The target was an oxidoreductase from Coriobacteriia, possibly a single domain of it, and the binder was an antibody Fv. All structures and binding effects described here were predicted from computer models, not measured.

Target: MADQKYALLVDYTYFSGNHAAEIACKEELGLPLDQFGIKEVEVGPFRKAEGSDGDAWEWFYIPCPTSIFSEHWGTGGDKAGQRPLAVQVEESASMYYGTLEEMQAKMAEFDRPMVLFQL

Starting design: VH: EVQLVQSGAEVKKPGDSLKISCKGSGYTFTDYFIGWVRQKPGKGLEWMGIIFIGHNMIRYSPSSLGQVSISVDKSISTAYLQWSSLKASDTAMYYCARKPAEDEYLSAPNEYDYWGQGTLVTVSS VL: QSVLTQPPSVSAAPGQKVTISCSGSNSDIEDNYVSWYQQLPETAPKLLIYEDDKRPSGIPDRFSGSKSGTSATLGITGLQTGDEADYYCGTFLIRLFEFVFGTGTKVTVL

The two are predicted to dock like this:
């Protein structure tokens, strides 16, 4: 438990970017308006893969854990091993939380563009 | 001056574990990605994966996923590539390289601007 | 997995021009910036061209990059014996969050 490593695993191509994860984490931790446990970071813009020049652009959003999140859900945190509310509320099943070993295994299980955050 | 200094050459046997390192200096380590690139004898460059130091965010190539672990120790500005059980097919030169990033714009820029000197790993029975 | 295809080798006499192509799938080259890397014998790769056509400080203007459709091109004019190396294109596939190198091209100076 004290030495257990934890991770957040994200498929950002499925992530909605609707701020639900940011809000859920703020509510769970009671954070002030200007502090974040999860901060959504923009990736892009880029042209869509098919047929479209110049007129079709898209962005993705990555829910990046801050040091506040890692303090609570990382090694030795008071919520370590407990499923974050942000993970529970994400409707597209785009976020997963668990031990580092579990998340690495889950990453290999999916044929999806997953990113891994070590907490 | 920007430098990426890698750990020395390794001679190992199949089944051995190994952890090689890449130490960055002369820049703000947490503002950049570190990518790992392998080059098997007589072959081209093969991207293995990348870590954004600022968020400990990791992406593996399909061929590296489940085969190696990428990690970082921010306190000593050092990235790592680690095997739990080496195979003869892991014999290669391994490079680290840095890619610029901004905290809020992970998509820019796309190039590897500085490279480590390489770590030769030889795995033979 | 995406593949960026390059000719295995090209050659020319000193002073001549060579071009190296880099071809990908429909979106790989068209939608993403291309970079080029020079790997001299027994050395680490070095960034040669970034953002399709820009040169880092210290890279002479006889090296040039361009992109058209699904193909990127590295040009080397005034070929010198010191240019004998392997050359790789590369691109970061934003939609996959993965980097890919081309298959590599050996340049031989005759």
């Amino acid at each position: 438990m004290a030495d257990q490593k934890y991770a957040l695993l994200v498929d950002y191509t499925y992530f909605s970017g609707n701020h639900a994860a940011e809000i859920a984490c703020k509510e769970e931790l009671g954070l002030p308006l200007d502090q974040f446990g999860i901060k959504e970071v923009e990736v892009g813009p880029f042209r869509k893969a098919e047929g479209s020049d110049g007129d079709a652009w898209e962005w993705f959003y990555i829910p990046c854990p801050t040091s506040i999140f890692s303090e609570h859900w990382g090694t030795g945190g008071d919520k370590a091993g407990q499923r974050p509310l942000a993970v529970q509320v994400e409707e597209s099943a785009s976020m997963y939380y668990g031990t580092l070993e579990e998340m690495q295994a889950k990453m290999a299980e999916f044929d999806r563009p997953m990113v891994l955050f070590q907490l | 001056e920007v430098q990426l200094v890698q750990s020395g050459a390794e001679v190992k046997k199949p089944g051995d574990s190994l952890k090689i390192s890449c130490k960055g200096s002369g820049y703000t380590f947490t503002d950049y990605f570190i990518g790992w690139v392998r080059q098997k004898p007589g072959k081209g460059l093969e991207w293995m994966g990348i870590i954004f130091i600022g968020h400990n965010m990791i992406r593996y190539s399909p061929s590296s996923l489940g085969q190696v672990s990428i990690s970082v120790d921010k306190s000593i500005s050092t990235a790592y590539l680690q095997w739990s059980s080496l195979k003869a097919s892991d014999t290669a030169m391994y490079y680290c390289a840095r890619k610029p990033a901004e905290d809020e714009y992970l998509s820019a820029p796309n190039e590897y601007d500085y490279w480590g000197q390489g770590t030769l790993v030889t795995v033979s029975s | 997995q995406s593949v960026l295809t390059q000719p295995p080798s090209v050659s020319a006499a000193p002073g001549q021009k060579v071009t190296i192509s880099c071809s990908g799938s429909n979106s790989d080259i068209e939608d993403n910036y291309v970079s080029w890397y020079q790997q001299l014998p027994e050395t680490a790769p070095k960034l040669l061209i970034y953002e399709d056509d820009k040169r880092p400080s210290g890279i002479p203007d006889r090296f040039s990059g361009s992109k058209s459709g699904t193909s990127a091109t590295l040009g080397i004019t005034g070929l010198q014996t010191g240019d004998e190396a392997d050359y790789y294109c590369g691109t970061f596939l934003i939609r996959l969050f993965e980097f890919v190198f081309g298959t590599g091209t050996k340049v031989t100076v005759l």

Numbering runs sequentially along each chain. Binder residues are marked HC (heavy chain) or LC (light chain), and unmarked residues belong to the target.

In the starting design, CDR-H2 lay along the target strand from Met114 to Gln118. HC Asn56, Ile58 and Arg59 hydrogen-bonded to its backbone, while HC His55 and Met57 covered the hydrophobic surface around Phe117. Framework residues HC Tyr60 and Leu65 rested on the helix at Met107, and CDR-H3 lay over Val41, Val43 and Gly44. CDR-L3 met Tyr12, Phe46 and Phe60, with LC Arg95 forming a salt bridge to Glu58.

## Candidate 1

The first candidate carried HC M57L/D103F. HC Met57 had packed against Ile62, Val115 and Phe117, whereas HC Asp103 only grazed Val41.

The pair was predicted to be very harmful, and the starting design remained the running best. No reliable pose emerged. A branched leucine may fit this surface less well than a flexible methionine, although the new phenylalanine could also have been responsible.

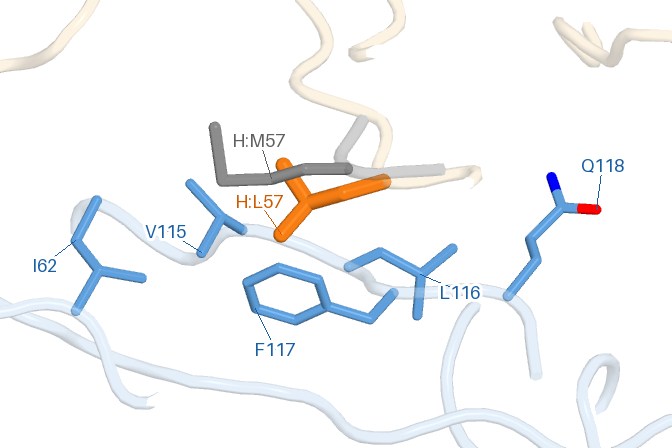
HC M57L is overlaid on the earlier pose near Ile62, Val115 and Phe117, with the old side chain gray, the new one orange and target residues blue. Each close-up shows one of several predicted models, with close polar atoms joined by dashes; the description keeps to bonds found in a majority of the models.

## Candidate 2

HC E104L/S107G was combined with LC R95Y. HC Glu104 had brushed Val41 and Glu42, and HC Ser107 had lain on Val43 and hydrogen-bonded to the Gly44 backbone. LC Arg95 had paired with Glu58 and leaned on Phe60.

Computed binding went down sharply, and the binder could not be placed with confidence. Glycine lacks serine's hydroxyl and tyrosine cannot form a salt bridge, so either loss may have contributed.

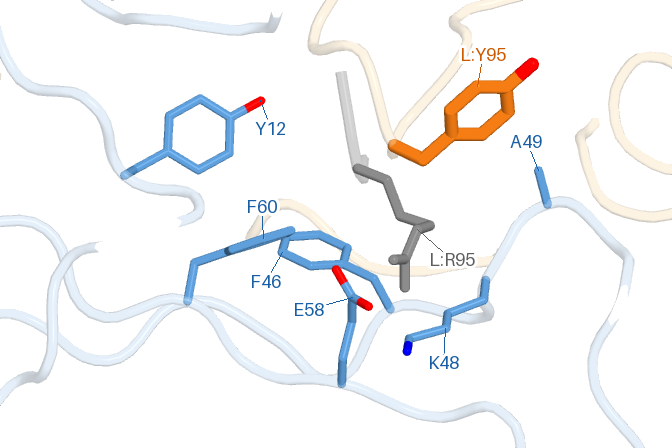
LC R95Y is shown with Phe46, Glu58 and Phe60.

## Candidate 3

Next came HC H55E/P100E with LC R95L. HC His55 had sat against Cys64 and Phe117, HC Pro100 had no lasting target contact, and LC Arg95 bridged to Glu58.

These replacements were expected to reduce affinity greatly. The pose was uncertain, but adding carboxylates and removing a positive charge probably suited this acidic target poorly, especially with one carboxylate facing a hydrophobic patch.

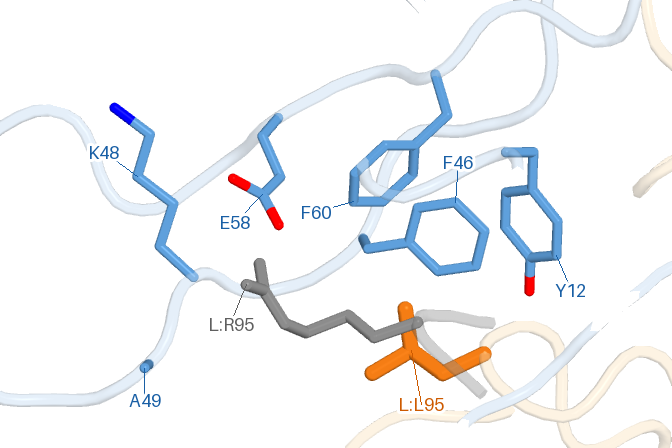
LC R95L is shown with Tyr12, Glu58 and Phe60.

## Candidate 4

Here HC I58R accompanied LC R95L. HC Ile58 had made a backbone hydrogen bond with Leu116 and packed against Gln118, while LC Arg95 engaged Glu58 and Phe60.

The combination was predicted to destabilize the complex severely and gave no dependable pose. Another failure without LC Arg95 pointed to its salt bridge, though the long, charged arginine on the HC might also have disturbed the strand pairing.

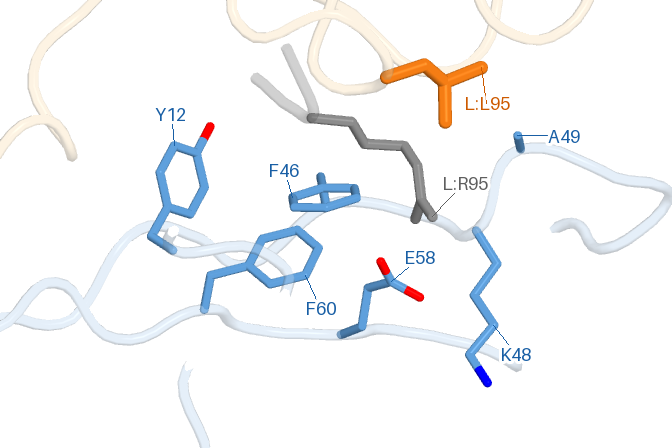
LC R95L is overlaid on the earlier pose beside Glu58 and Phe60.

## Candidate 5

This candidate joined HC H55Y/A108S to LC Y33F. HC His55 had contacted Cys64 and Phe117, while neither HC Ala108 nor LC Tyr33 touched the target consistently.

The set was predicted to boost binding greatly and became the running best. HC Tyr55 kept the histidine's contacts and also reached Val41, while LC Arg95 came off Phe60. The other two new residues made no steady contact. A larger ring covering more hydrophobic surface was the likeliest explanation, but it was not tested alone.

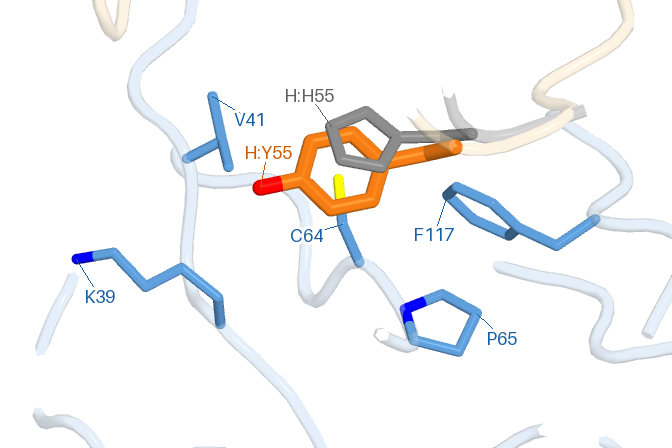
HC H55Y is shown with Val41, Cys64 and Phe117.

## Candidate 6

The replacements were HC M57I/S107N. HC Met57 had rested on Ile62, Val115 and Phe117, and HC Ser107 had hydrogen-bonded to the Gly44 backbone.

Relative to candidate 5, computed binding fell steeply. HC Ile57 touched Cys64 instead of Val115, and HC Asn107 found no stable partner. The binder shifted, gaining contacts at Val43, Phe46 and Lys48 but pulling HC Tyr55 off Cys64 and Phe117. As with leucine, branching at HC position 57 may have fitted poorly, though the lost serine bond offered another explanation.

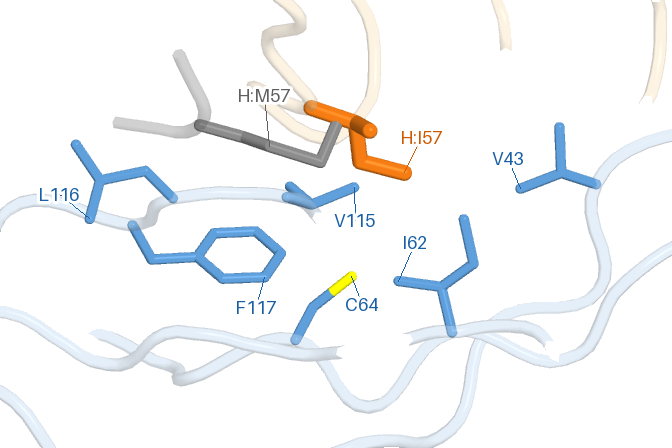
HC M57I is shown among Ile62, Cys64, Val115 and Phe117.

## Candidate 7

HC L106F was tried with LC E30K/L96V. HC Leu106 had packed on Val41 and shared a backbone hydrogen bond with Glu42. LC Glu30 had no regular contact, and LC Leu96 skimmed Tyr12 and Pro113.

The changes were predicted to be harmless but no real help, so candidate 5 stayed the running best. HC Phe106 kept the leucine's interactions and spread onto Val43, Ile62 and Cys64. LC Val96 settled on Pro113, and LC Lys30 just reached Glu50. The contacts did not explain why the extra packing brought no gain.

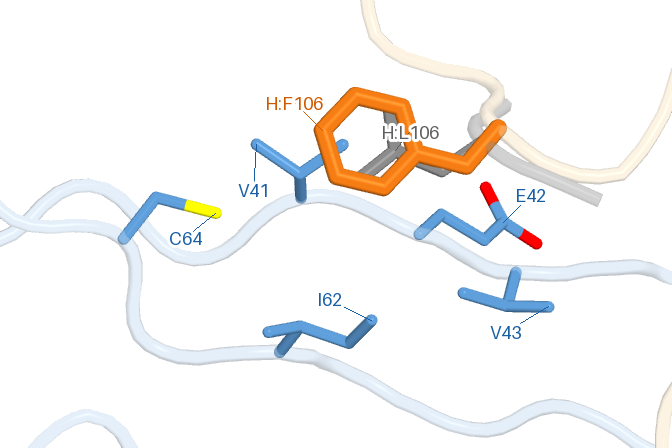
HC L106F is shown with Val41, Val43, Ile62 and Cys64.

## Candidate 8

HC R59V/Y105F altered two heavy-chain loops. HC Arg59 had lain against Pro113 and hydrogen-bonded to the Met114 backbone, and HC Tyr105 had packed on Glu42.

Affinity was expected to be much reduced. HC Phe105 still met Glu42, but HC Val59 had no persistent contact, and the pose moved, breaking the hydrogen bonds from HC Asn56 to Gln118. Valine is short and has no side-chain donor, so losing the arginine's anchor was the more plausible cause.

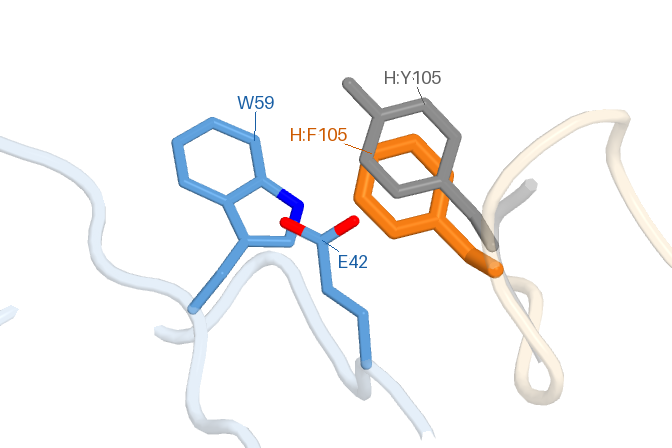
HC Y105F is shown near Glu42 and Trp59, with the old binder superimposed on the new pose.

## Candidate 9

Both replacements in HC E102G/Y105E lay in CDR-H3. HC Glu102 had made no steady contact, while HC Tyr105 rested on Glu42.

Together they were predicted to be helpful, and this candidate became the running best. HC Gly102 lightly touched Gly44, Pro45 and Phe46, and HC Glu105 made no lasting contact. The pose shifted, bringing HC Phe33 onto Phe46, HC Phe52 onto Val43 and HC Arg59 onto Met107. In exchange, HC Tyr55 left Phe117 and HC Asn56 lost part of its hold on Gln118. Glycine's flexibility or the removal of the aromatic ring may have allowed this reseating.

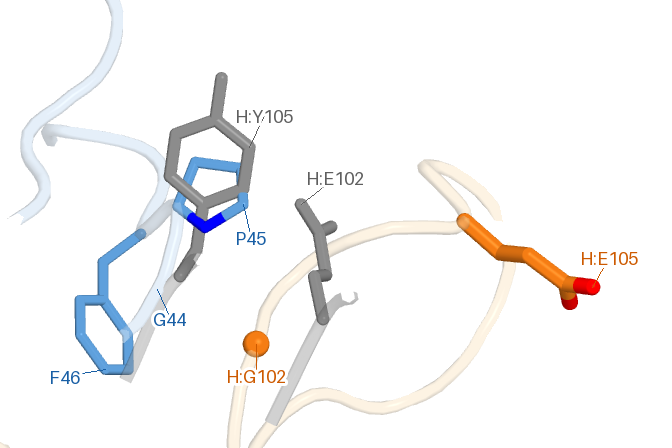
HC Y105E and E102G are shown with Gly44, Pro45 and Phe46, with the old binder superimposed on the new pose.

## Candidate 10

HC M57L/L106Y was paired with LC F92L. In candidate 9, HC Met57 still covered Ile62, Val115 and Phe117, HC Leu106 grazed Arg47, and LC Phe92 packed against Phe46.

A large drop in binding was predicted, with no trustworthy pose. This again suggested a preference for methionine at HC position 57, although giving up the aromatic contact with Phe46 or adding the tyrosine could have mattered too.

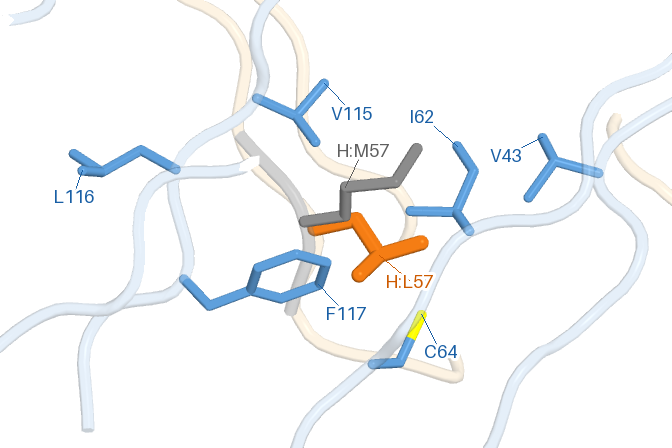
HC M57L is overlaid on the earlier pose near Ile62, Val115 and Phe117.

## Candidate 11

This candidate combined HC F52P with LC D31E. HC Phe52 had packed on Val43, and LC Asp31 had made glancing contact with Ala49 and Ser52.

The two were predicted to diminish binding markedly, and the models settled on no clear pose. Proline removes the ring and restricts the backbone, which could have distorted CDR-H2. The longer acid on the LC seemed a milder change.

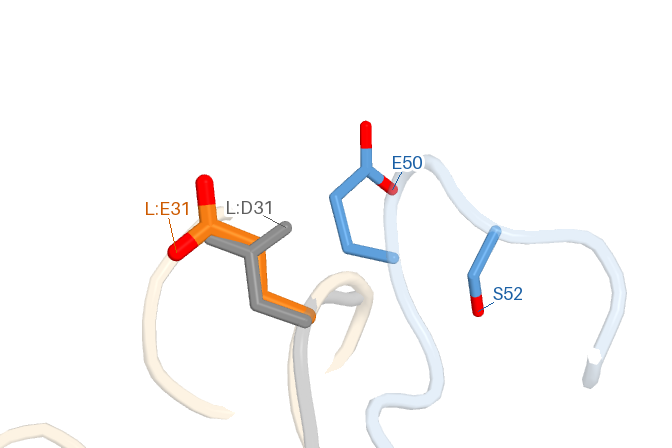
LC D31E is shown near Glu50 and Ser52.

## Candidate 12

LC I94M/F97Q changed CDR-L3. LC Ile94 had contacted Phe46, Glu58 and Phe60, and LC Phe97 had nestled among Tyr12, Val43, Phe46, Phe60, Ile62 and Val115.

The complex was predicted to be strongly destabilized, and its pose was unresolved. Polar glutamine was probably a poor substitute for a ring in such hydrophobic surroundings, though the methionine's share was unknown.

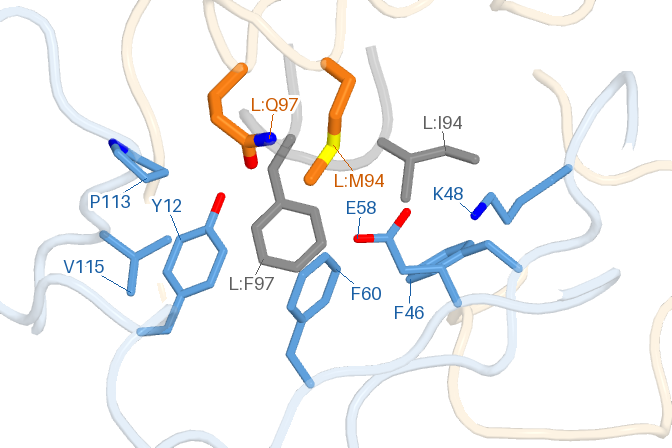
LC F97Q and I94M are overlaid on the earlier pose with Tyr12, Phe46, Phe60 and Val115.

## Candidate 13

The replacements were LC F33Y/I94P/R95L. LC Phe33 had lain along Arg47, Lys48 and Ala49, and LC Ile94 on Phe46, Glu58 and Phe60. LC Arg95 had held Glu58 by a salt bridge and Tyr12 through its backbone.

Computed binding went far down. LC Tyr33 and Pro94 preserved the packing and added hydrogen bonds to Lys48 and Tyr12, respectively. LC Leu95 kept the Tyr12 bond and touched Phe60, but the salt bridge was gone, as were heavy-chain contacts with Val43 and Gln118. Added hydrogen bonds apparently could not offset these losses.

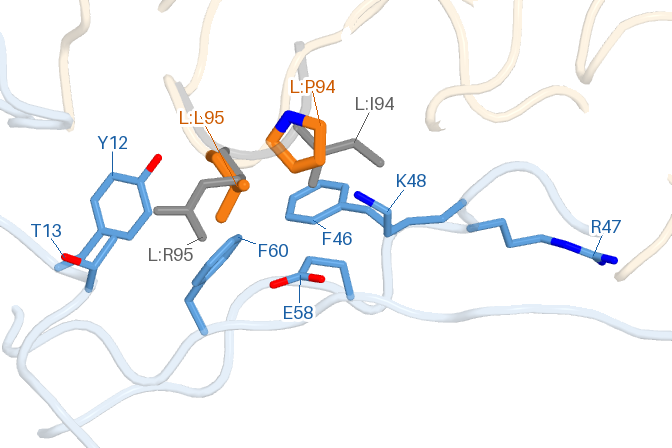
LC I94P and R95L are shown with Tyr12, Phe46, Glu58 and Phe60.

## Candidate 14

HC F52Y was combined with LC L96K. HC Phe52 had rested on Val43, and LC Leu96 on Pro113.

This pair was expected to enhance affinity over candidate 9 and became the running best. HC Tyr52 stayed on Val43, while LC Lys96 traded the Pro113 packing for a salt bridge with Asp111. That charge pair, which neither leucine nor valine could offer, probably contributed, although the tyrosine's effect was not separated from it.

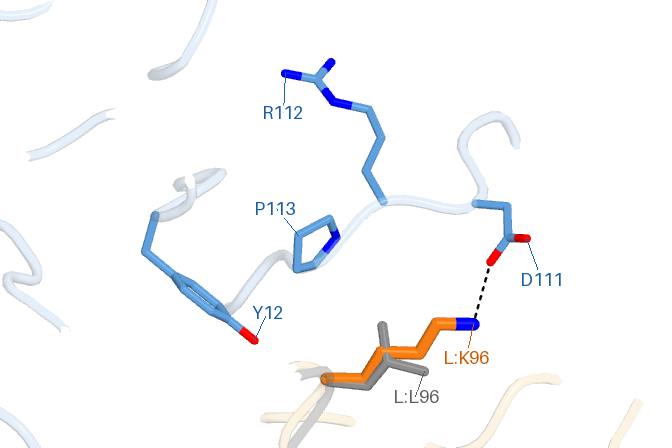
LC L96K is shown with Asp111, Arg112 and Pro113.

## The final design

Candidate 14 was the best overall, with a confidently modelled interface and predicted binding far above the start. It carried HC F52Y/H55Y/E102G/Y105E/A108S and LC Y33F/L96K.

Final design: VH: EVQLVQSGAEVKKPGDSLKISCKGSGYTFTDYFIGWVRQKPGKGLEWMGIIYIGYNMIRYSPSSLGQVSISVDKSISTAYLQWSSLKASDTAMYYCARKPAGDEELSSPNEYDYWGQGTLVTVSS VL: QSVLTQPPSVSAAPGQKVTISCSGSNSDIEDNFVSWYQQLPETAPKLLIYEDDKRPSGIPDRFSGSKSGTSATLGITGLQTGDEADYYCGTFLIRKFEFVFGTGTKVTVL

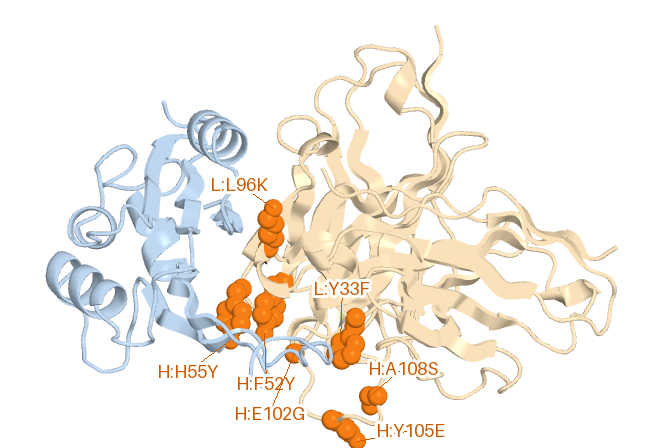
The final complex is shown with the target pale blue, the binder pale orange and side chains that differ from the start as orange spheres.

## What the target wants

Because replacements always came in groups, these preferences are inferences. The predictions favored hydrophobic coverage of the target's strands: methionine at HC 57 over Ile62, Val115 and Phe117, tyrosine at HC 55 over Val41 and Cys64, and an aromatic at HC 52 on Val43. They also favored phenylalanine at LC 97, with LC Phe92 and Ile94 helping to enclose Phe46.

Around this core, the better models had HC Ile58 paired with the Leu116 backbone and HC Arg59 bonded to the Met114 backbone. Long, positive side chains suited LC 95 and 96, opposite Glu58 and Asp111. In CDR-H3, glycine at HC 102 together with glutamate at HC 105 was favored.

The predictions argued against branched residues at HC 57, proline at HC 52, charged or strongly polar residues on the hydrophobic surface, and giving up HC Arg59, HC Ser107 or LC Arg95. Extra contacts alone did not guarantee better computed binding.